Nanobody design against a type 11 methyltransferase from Eubacteriales

The surface this nanobody covers on its target, a type 11 methyltransferase from Eubacteriales, combines a largely hydrophobic patch of beta strands, neighbouring tyrosine-bearing loops and a helix near the C-terminus. All structures and outcomes here are computational predictions, with no experimental confirmation.

The target, possibly one domain of the full protein: MEDVISQGAKVLKPKGRFYMVHRPFRLAEIMSLMVKYRIEPKRMRLVYPYVQKEPNMVLIEGLRGGNSRMTVEKPLIVYKQPGVYTEEILEIYGQERKK

The starting nanobody: QVQLVESGGGLVQAGGSLRLSCAASGSSILSLEQGWYRQAPGKQRELVATIRIFGEIDYADSVKGRFTISRDNAKNTVYLQMNSLKPEDTAVYYCRHIRLPVLSYVSYWGQGTQVTVSS

Computed backbone of the complex, before any changes:
Amino acid sequence: MEDVISQGAKVLKPKGRFYMVHRPFRLAEIMSLMVKYRIEPKRMRLVYPYVQKEPNMVLIEGLRGGNSRMTVEKPLIVYKQPGVYTEEILEIYGQERKK
Amino acid sequence: QVQLVESGGGLVQAGGSLRLSCAASGSSILSLEQGWYRQAPGKQRELVATIRIFGEIDYADSVKGRFTISRDNAKNTVYLQMNSLKPEDTAVYYCRHIRLPVLSYVSYWGQGTQVTVSS
Repeated sequence: MEDVISQGAKVLKPKGRFYMVHRPFRLAEIMSLMVKYRIEPKRMRLVYPYVQKEPNMVLIEGLRGGNSRMTVEKPLIVYKQPGVYTEEILEIYGQERKK
Repeated sequence: QVQLVESGGGLVQAGGSLRLSCAASGSSILSLEQGWYRQAPGKQRELVATIRIFGEIDYADSVKGRFTISRDNAKNTVYLQMNSLKPEDTAVYYCRHIRLPVLSYVSYWGQGTQVTVSS
């Protein structure tokens, strides 16, 4: 974990964006290491398989040299029922189909 | 930027097997869906198999029981094991990734790999 964040910090340009996808159980460690290496966490979004389940993934955006202030985005819910995507996921898929 | 590279196509006799690979270049990427499509001469591109973000798998009816999709997240690679191949499976096979919007919206397609099944 630390090596990945440390190396990311070394190659980022000033005001460069850092992106990470991980399981939520390491969220506190990820945030702590990002701040340690001056990659300020700016946005995060939890990804849920279903609204009634625990989130399985977290999406994190950081800013090299950014000011303190993080936005927790609304949850991304993938399915409304088994095999059926939510409207937000269908919208993403529909943008893809528009060429 | 992500690039997808297919491999494992070729010529095989009916009843034979092939394993296709689709390697994604670059960093770890959260994909909503990874899949294999095929296009035979004179036909429209059709879905063959998909694996979704949480491991849900679907197959086209024509390949159920013969083809198996899998992935190795450590290698950023998706596989299609094709068994009991038939001449009707002859096509160019494409892999596809659909990424989540927070990182990128763009769908990625590989260049395709030819599979030819002789009778």

Numbering runs sequentially along each chain and follows no antibody scheme. Each candidate is made from, and compared with, the parent sequence, meaning the best design so far. Mutations are always in the binder.

The first candidate changes leucine 30 to aspartate in CDR1, where the leucine rests on target strand residues Val21 and Met57. The variant is predicted to bind more weakly than the parent sequence. It has no reliable binding arrangement, probably because a carboxylate is costly to bury against nonpolar side chains.

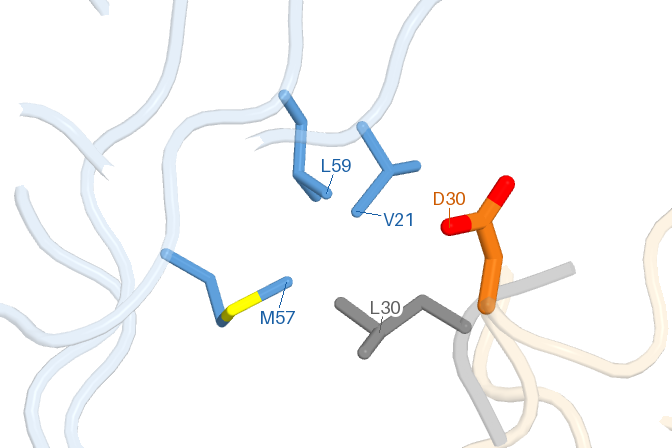
Leucine 30 to aspartate, overlaid on the parent's pose near target Val21, Met57 and Leu59, with the old side chain gray, the new one orange and target residues blue. Throughout, dashed lines are the polar contacts of just the one model drawn; the text counts only contacts that most of the models share.

In CDR2, arginine 52 to glutamate replaces a side chain that lies against target Tyr85 and hydrogen bonds to it. The mutation seems to disfavor the modelled complex, and the binder's position becomes uncertain. Glutamate reverses the charge and lacks the guanidinium group, which suits an aromatic neighbour.

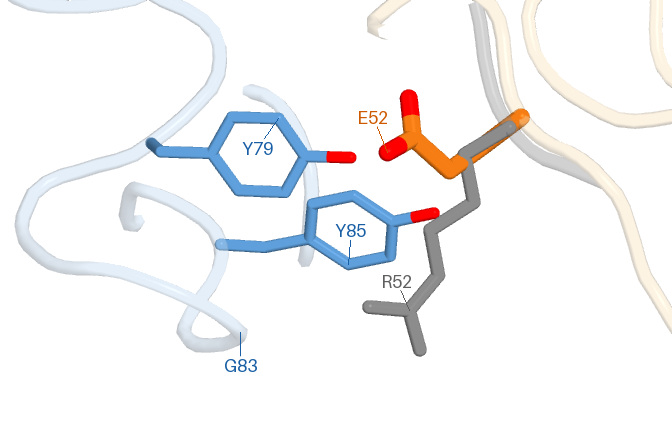
Arginine 52 to glutamate, overlaid on the parent's pose near target Tyr79 and Tyr85.

Arginine 52 to tyrosine puts a ring at the same contact with target Tyr85. This appears to weaken predicted binding, with no dependable placement of the binder. Tyrosine can both stack and hydrogen bond, so arginine's reach or positive charge may be what matters.

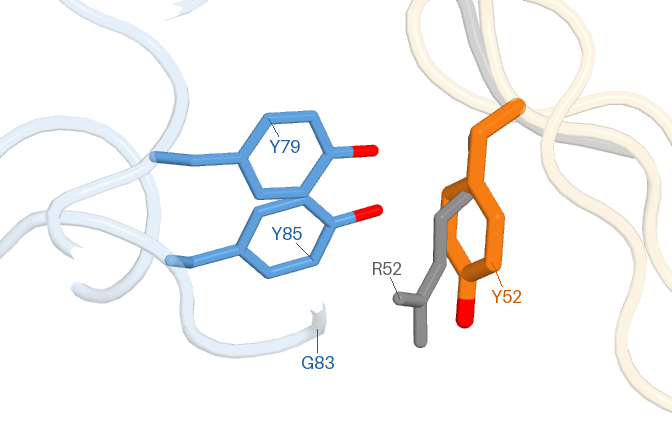
Arginine 52 to tyrosine, overlaid on the parent's pose near target Tyr79 and Tyr85.

In CDR3, tyrosine 105 to arginine replaces a ring lying on Ile92 and Gln95 of the target helix. The prediction classes it as affinity-reducing, and no convincing complex forms. Although the helix carries glutamates, a broad ring probably covers Ile92 better than a flexible, charged chain.

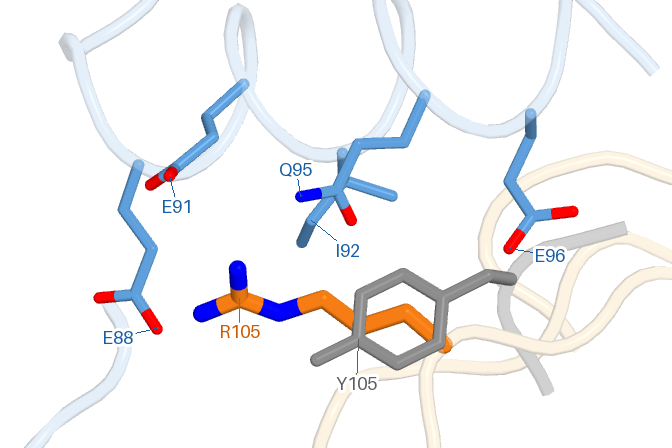
Tyrosine 105 to arginine, with target Glu91, Ile92, Gln95 and Glu96.

The next candidate pairs leucine 30 to tryptophan with leucine 32 to tyrosine. The first leucine touches target Val21 and Met57, and the second target Ile89. The pair is expected to weaken binding, and leaves the docking unresolved. Large rings may crowd the interface, but neither can be singled out.

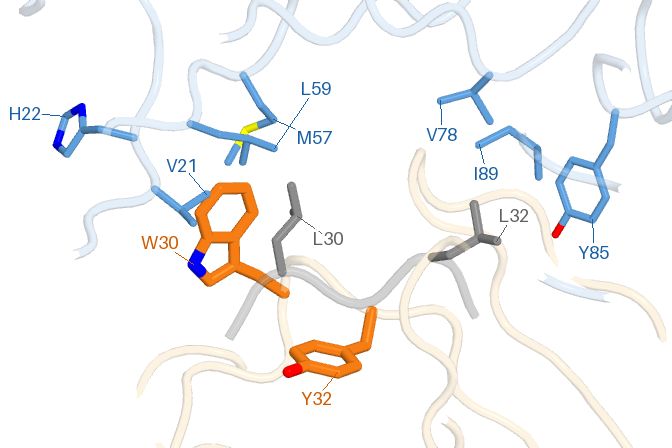
Leucine 30 to tryptophan and leucine 32 to tyrosine, overlaid on the parent's pose near target Val21, Met57 and Ile89.

Serine 104 to glycine alters a CDR3 residue with no consistent target contact. This variant is predicted to bind more tightly and becomes the parent sequence. The glycine makes no steady contact either, but the interface shifts. Binder Ile29 now meets target Tyr19, and binder Leu32 and Glu33 meet target Tyr93. Binder Arg52, Phe54 and Glu56 lose their packing against target Tyr85, Tyr48 and Tyr79, respectively. Glycine's backbone freedom may let the loop settle differently.

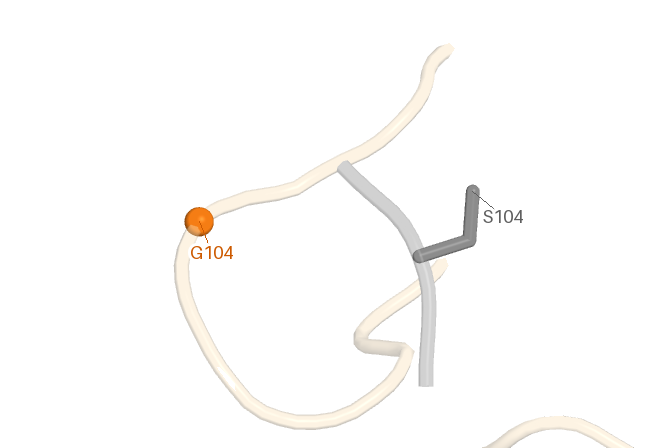
Serine 104 to glycine, with the old binder overlaid on the new pose and no target residue close enough to draw.

Arginine 96 to tyrosine and valine 102 to glutamine come together in CDR3. The arginine forms a salt bridge with target Glu96 and hydrogen bonds to its backbone, though it also lies near the like-charged target Arg97. The valine sits on target Leu59, Ile60 and Glu61. The pair strongly disfavors the modelled complex, which loses any well-defined arrangement. Removing the salt bridge, making a nonpolar contact polar, or both could be responsible.

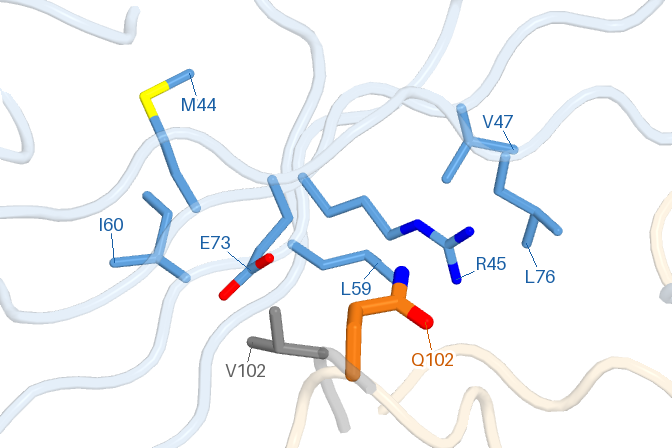
Valine 102 to glutamine, overlaid on the parent's pose near target Arg45, Leu59 and Ile60.

Valine 102 to threonine changes only that contact with target Leu59, Ile60 and Glu61. On its own it appears to reduce predicted binding sharply, leaving no trustworthy placement. Threonine has nearly valine's shape but trades a methyl for a hydroxyl, so polarity is the likely problem, as it may be for glutamine.

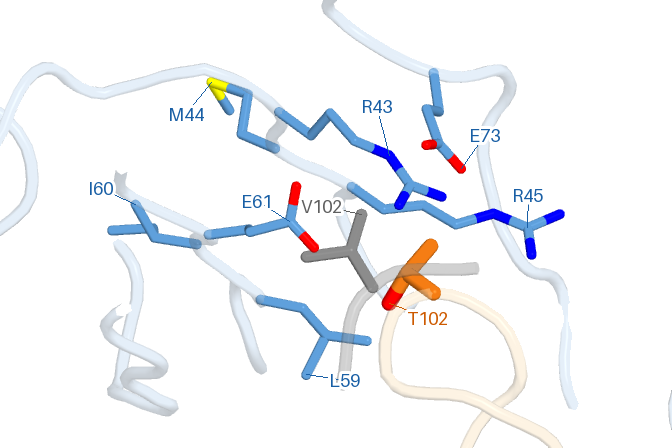
Valine 102 to threonine, with target Arg45, Leu59, Ile60 and Glu61.

Glutamate 56 to serine shortens a CDR2 side chain that hydrogen bonds to target Tyr79. It is computed to be strongly affinity-reducing, and the binder finds no clear position. Serine is probably too short to reach the tyrosine hydroxyl, and is a weaker acceptor than a carboxylate.

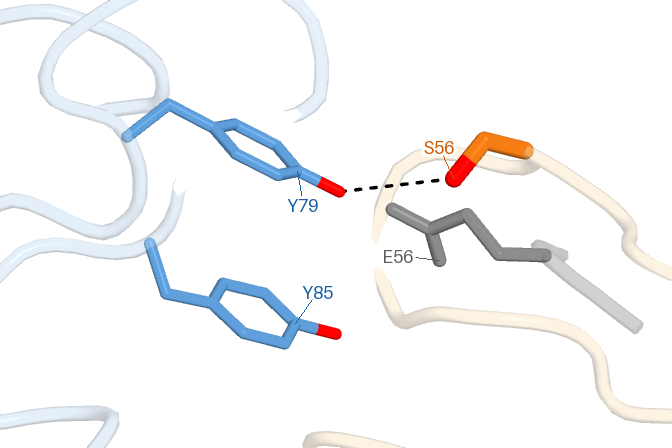
Glutamate 56 to serine, with target Tyr79 and Tyr85.

Next door, isoleucine 57 to leucine changes a residue without lasting target contact. The expectation is that binding stays about the same, and the parent sequence is kept. Leucine also stays clear of the target. Binder Tyr105 loses a hydrogen bond to target Gln95, at little apparent cost.

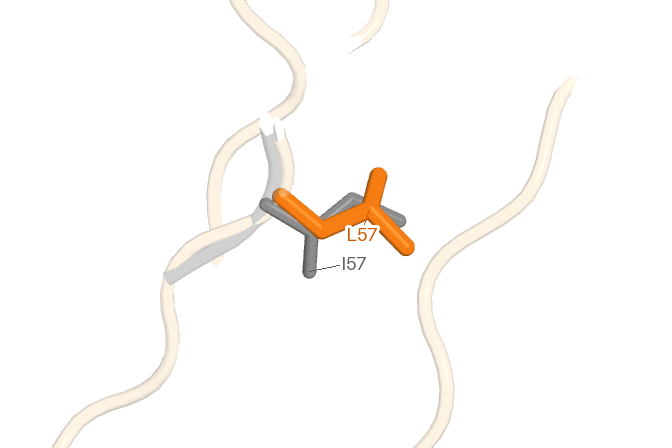
Isoleucine 57 to leucine, with no target residue close enough to draw.

Serine 28 to glycine alters a CDR1 residue that only grazes the target strand at Tyr19, Met20 and Val21. The variant is predicted to bind more tightly and is carried forward. The glycine's backbone hydrogen bonds to that of target Met20 and Val21, while binder Val102 gains contact with target Met44. The gain plausibly comes from this main-chain pairing, which resembles that between beta strands.

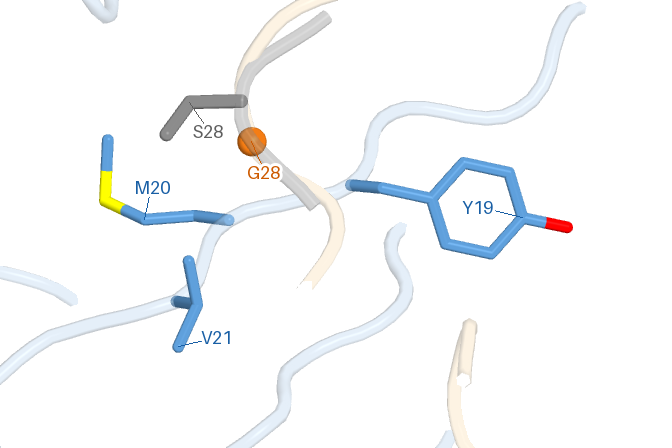
Serine 28 to glycine, with target Tyr19, Met20 and Val21.

Leucine 32 to valine is combined with phenylalanine 54 to tyrosine. The leucine contacts target Ile92 and Tyr93, and the CDR2 phenylalanine lies against target Pro49, Val78 and Tyr79. Together they seem to favor the modelled complex, and both enter the parent sequence. The valine touches target Tyr93 and adds a backbone hydrogen bond with it. The tyrosine keeps the ring's contacts and hydrogen bonds to target Asn56, while binder Tyr105 loses a hydrogen bond to target Glu96. Adding a polar bond without sacrificing packing could explain the gain, but the two mutations cannot be separated.

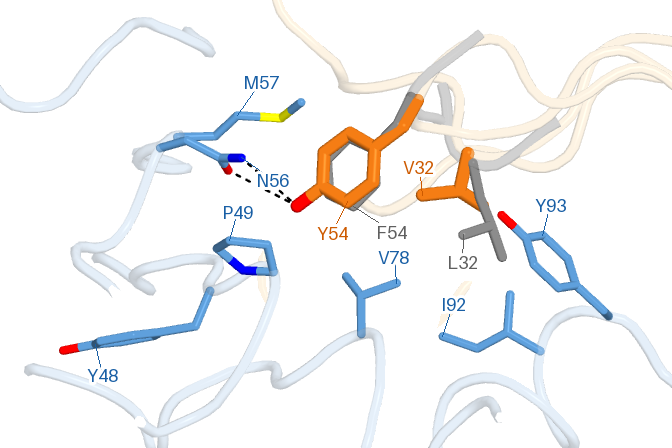
Phenylalanine 54 to tyrosine and leucine 32 to valine, with target Pro49, Asn56, Val78, Ile92 and Tyr93.

Valine 32 to tryptophan enlarges the residue now touching and backbone-bonded to target Tyr93. It appears to weaken predicted binding greatly, with no credible docking. The indole probably does not fit beside the helix, which agrees with the result for the earlier pair containing tyrosine here.

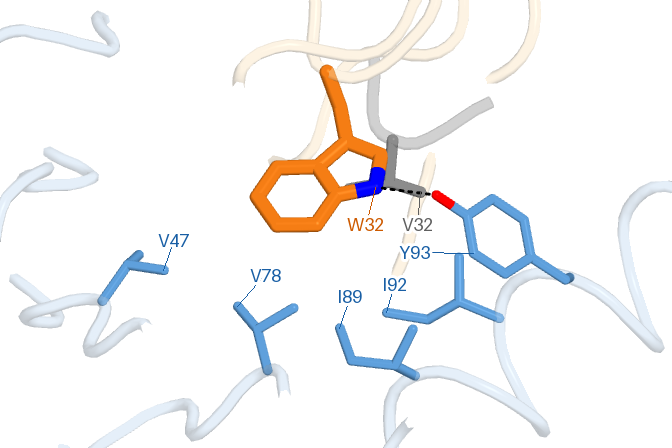
Valine 32 to tryptophan, with target Val78, Ile89, Ile92 and Tyr93.

Glycine 28 to tyrosine adds a ring where the backbone pairs with target Met20 and Val21. The prediction classes it as roughly affinity-neutral, so glycine stays. Tyrosine keeps the bond to Val21, loses that to Met20 and reaches target Val4. There seems to be room for a side chain, so size alone does not explain glycine's advantage over serine.

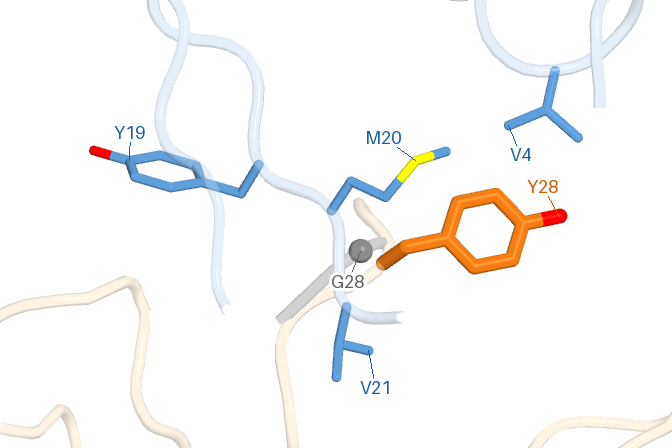
Glycine 28 to tyrosine, with target Val4, Tyr19, Met20 and Val21.

In CDR3, isoleucine 98 to glutamate changes a residue only lightly in contact with target Ile92 and Tyr93. It is expected to weaken binding greatly, and the complex becomes ill-defined. Such slight contacts do not explain the loss. The isoleucine may support its loop, or a negative charge may be unwelcome near the helix's glutamates.

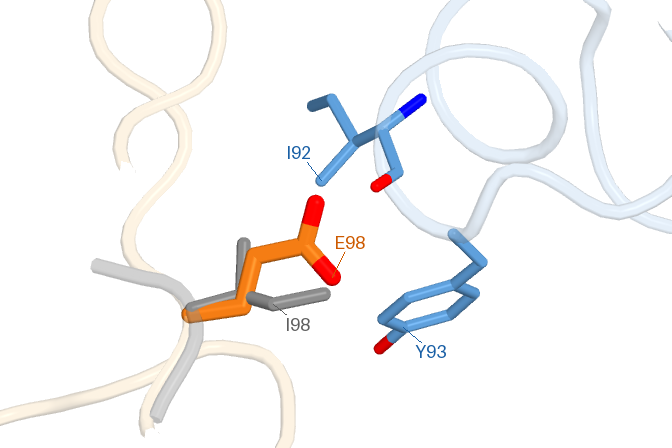
Isoleucine 98 to glutamate, overlaid on the parent's pose near target Ile92 and Tyr93.

Glycine 28 to asparagine is paired with isoleucine 57 to leucine. The glycine bonds to the backbone of target Met20 and Val21, and the isoleucine has no regular target partner. The variant is predicted to bind about as well as the parent sequence, which is retained. Leucine again stays off the target. Asparagine, like tyrosine, keeps the backbone bond to Val21, suggesting that this bond matters more than the side chain.

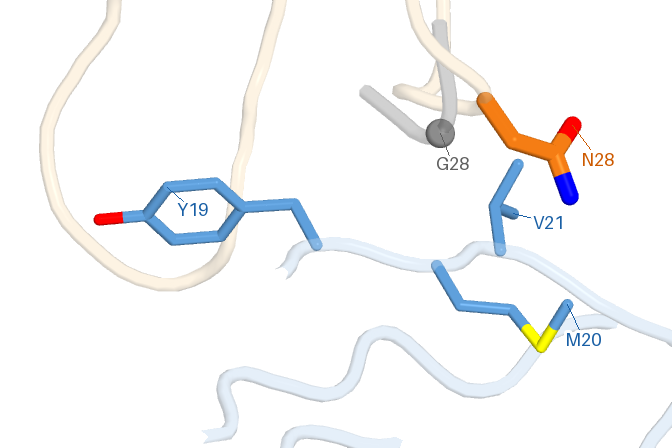
Glycine 28 to asparagine, with target Tyr19, Met20 and Val21.

Arginine 52 to alanine truncates a side chain that now lies against target Tyr85 and Tyr93. It strongly disfavors the modelled complex, leaving the binder without a reliable position. Together with the glutamate and tyrosine results, this suggests that the site needs arginine's long, cationic side chain.

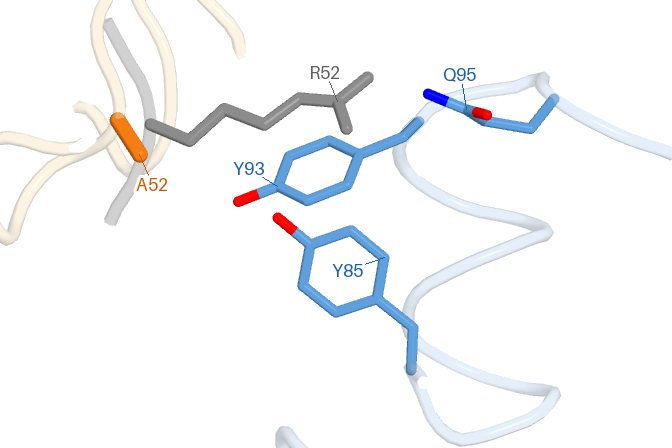
Arginine 52 to alanine, overlaid on the parent's pose near target Tyr85 and Tyr93.

Valine 32 to leucine comes with glutamate 33 to methionine. Both old residues touch target Tyr93, and the valine also bonds to it through the backbone. The pair appears to favor predicted binding and is adopted. Leucine retains that bond and contacts target Ile92, while methionine lies across target Tyr93 and Glu96. Binder Arg52 gains a salt bridge to the same glutamate, and framework Tyr37 touches it and hydrogen bonds to its backbone. Binder Val102 loses contact with target Ile60. Removing a negative charge may let target Glu96 approach, although neither mutation is tested alone.

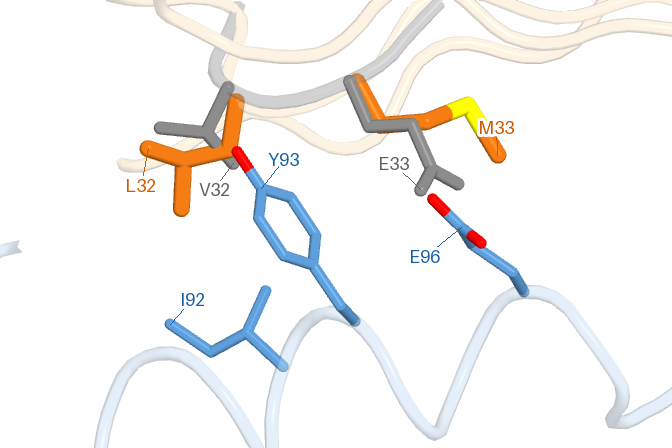
Valine 32 to leucine and glutamate 33 to methionine, with target Ile92, Tyr93 and Glu96.

This candidate is the best overall, with a confidently modelled interface and far better predicted binding than the start. It carries serine 28 to glycine, glutamate 33 to methionine, phenylalanine 54 to tyrosine and serine 104 to glycine, with position 32 back at leucine.

The final nanobody: QVQLVESGGGLVQAGGSLRLSCAASGSGILSLMQGWYRQAPGKQRELVATIRIYGEIDYADSVKGRFTISRDNAKNTVYLQMNSLKPEDTAVYYCRHIRLPVLGYVSYWGQGTQVTVSS

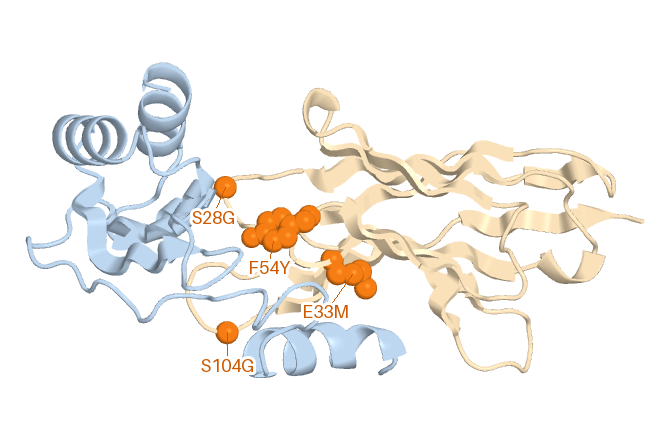
The final complex, with the target pale blue, the binder pale orange and side chains that differ from the start as orange spheres.

Along the target's strands, the predictions favor backbone pairing between binder position 28 and target Val21, with glycine, tyrosine or asparagine all serving. They also favor nonpolar side chains, with binder Leu30 on target Val21, Met57 and Leu59, and valine at binder position 102. At the target's loops, they favor binder Arg52 against target Tyr85, and the long carboxylate of binder Glu56 bonding to target Tyr79 and Tyr85. An aromatic ring at binder position 54 covers target Pro49 and Val78, and tyrosine there also bonds to target Asn56.

Along the target's helix, the predictions favor a modest aliphatic residue at binder position 32, isoleucine at 98 and tyrosine at 105. Methionine at 33, supported only as part of a pair, accompanies a salt bridge from binder Arg52 to target Glu96. Glycine at binder position 104 seems to help indirectly. The changes to avoid are acidic residues at binder positions 30 and 98, polar ones at 102, large rings at 32, arginine at 105, a short side chain at 56 and loss of Arg52.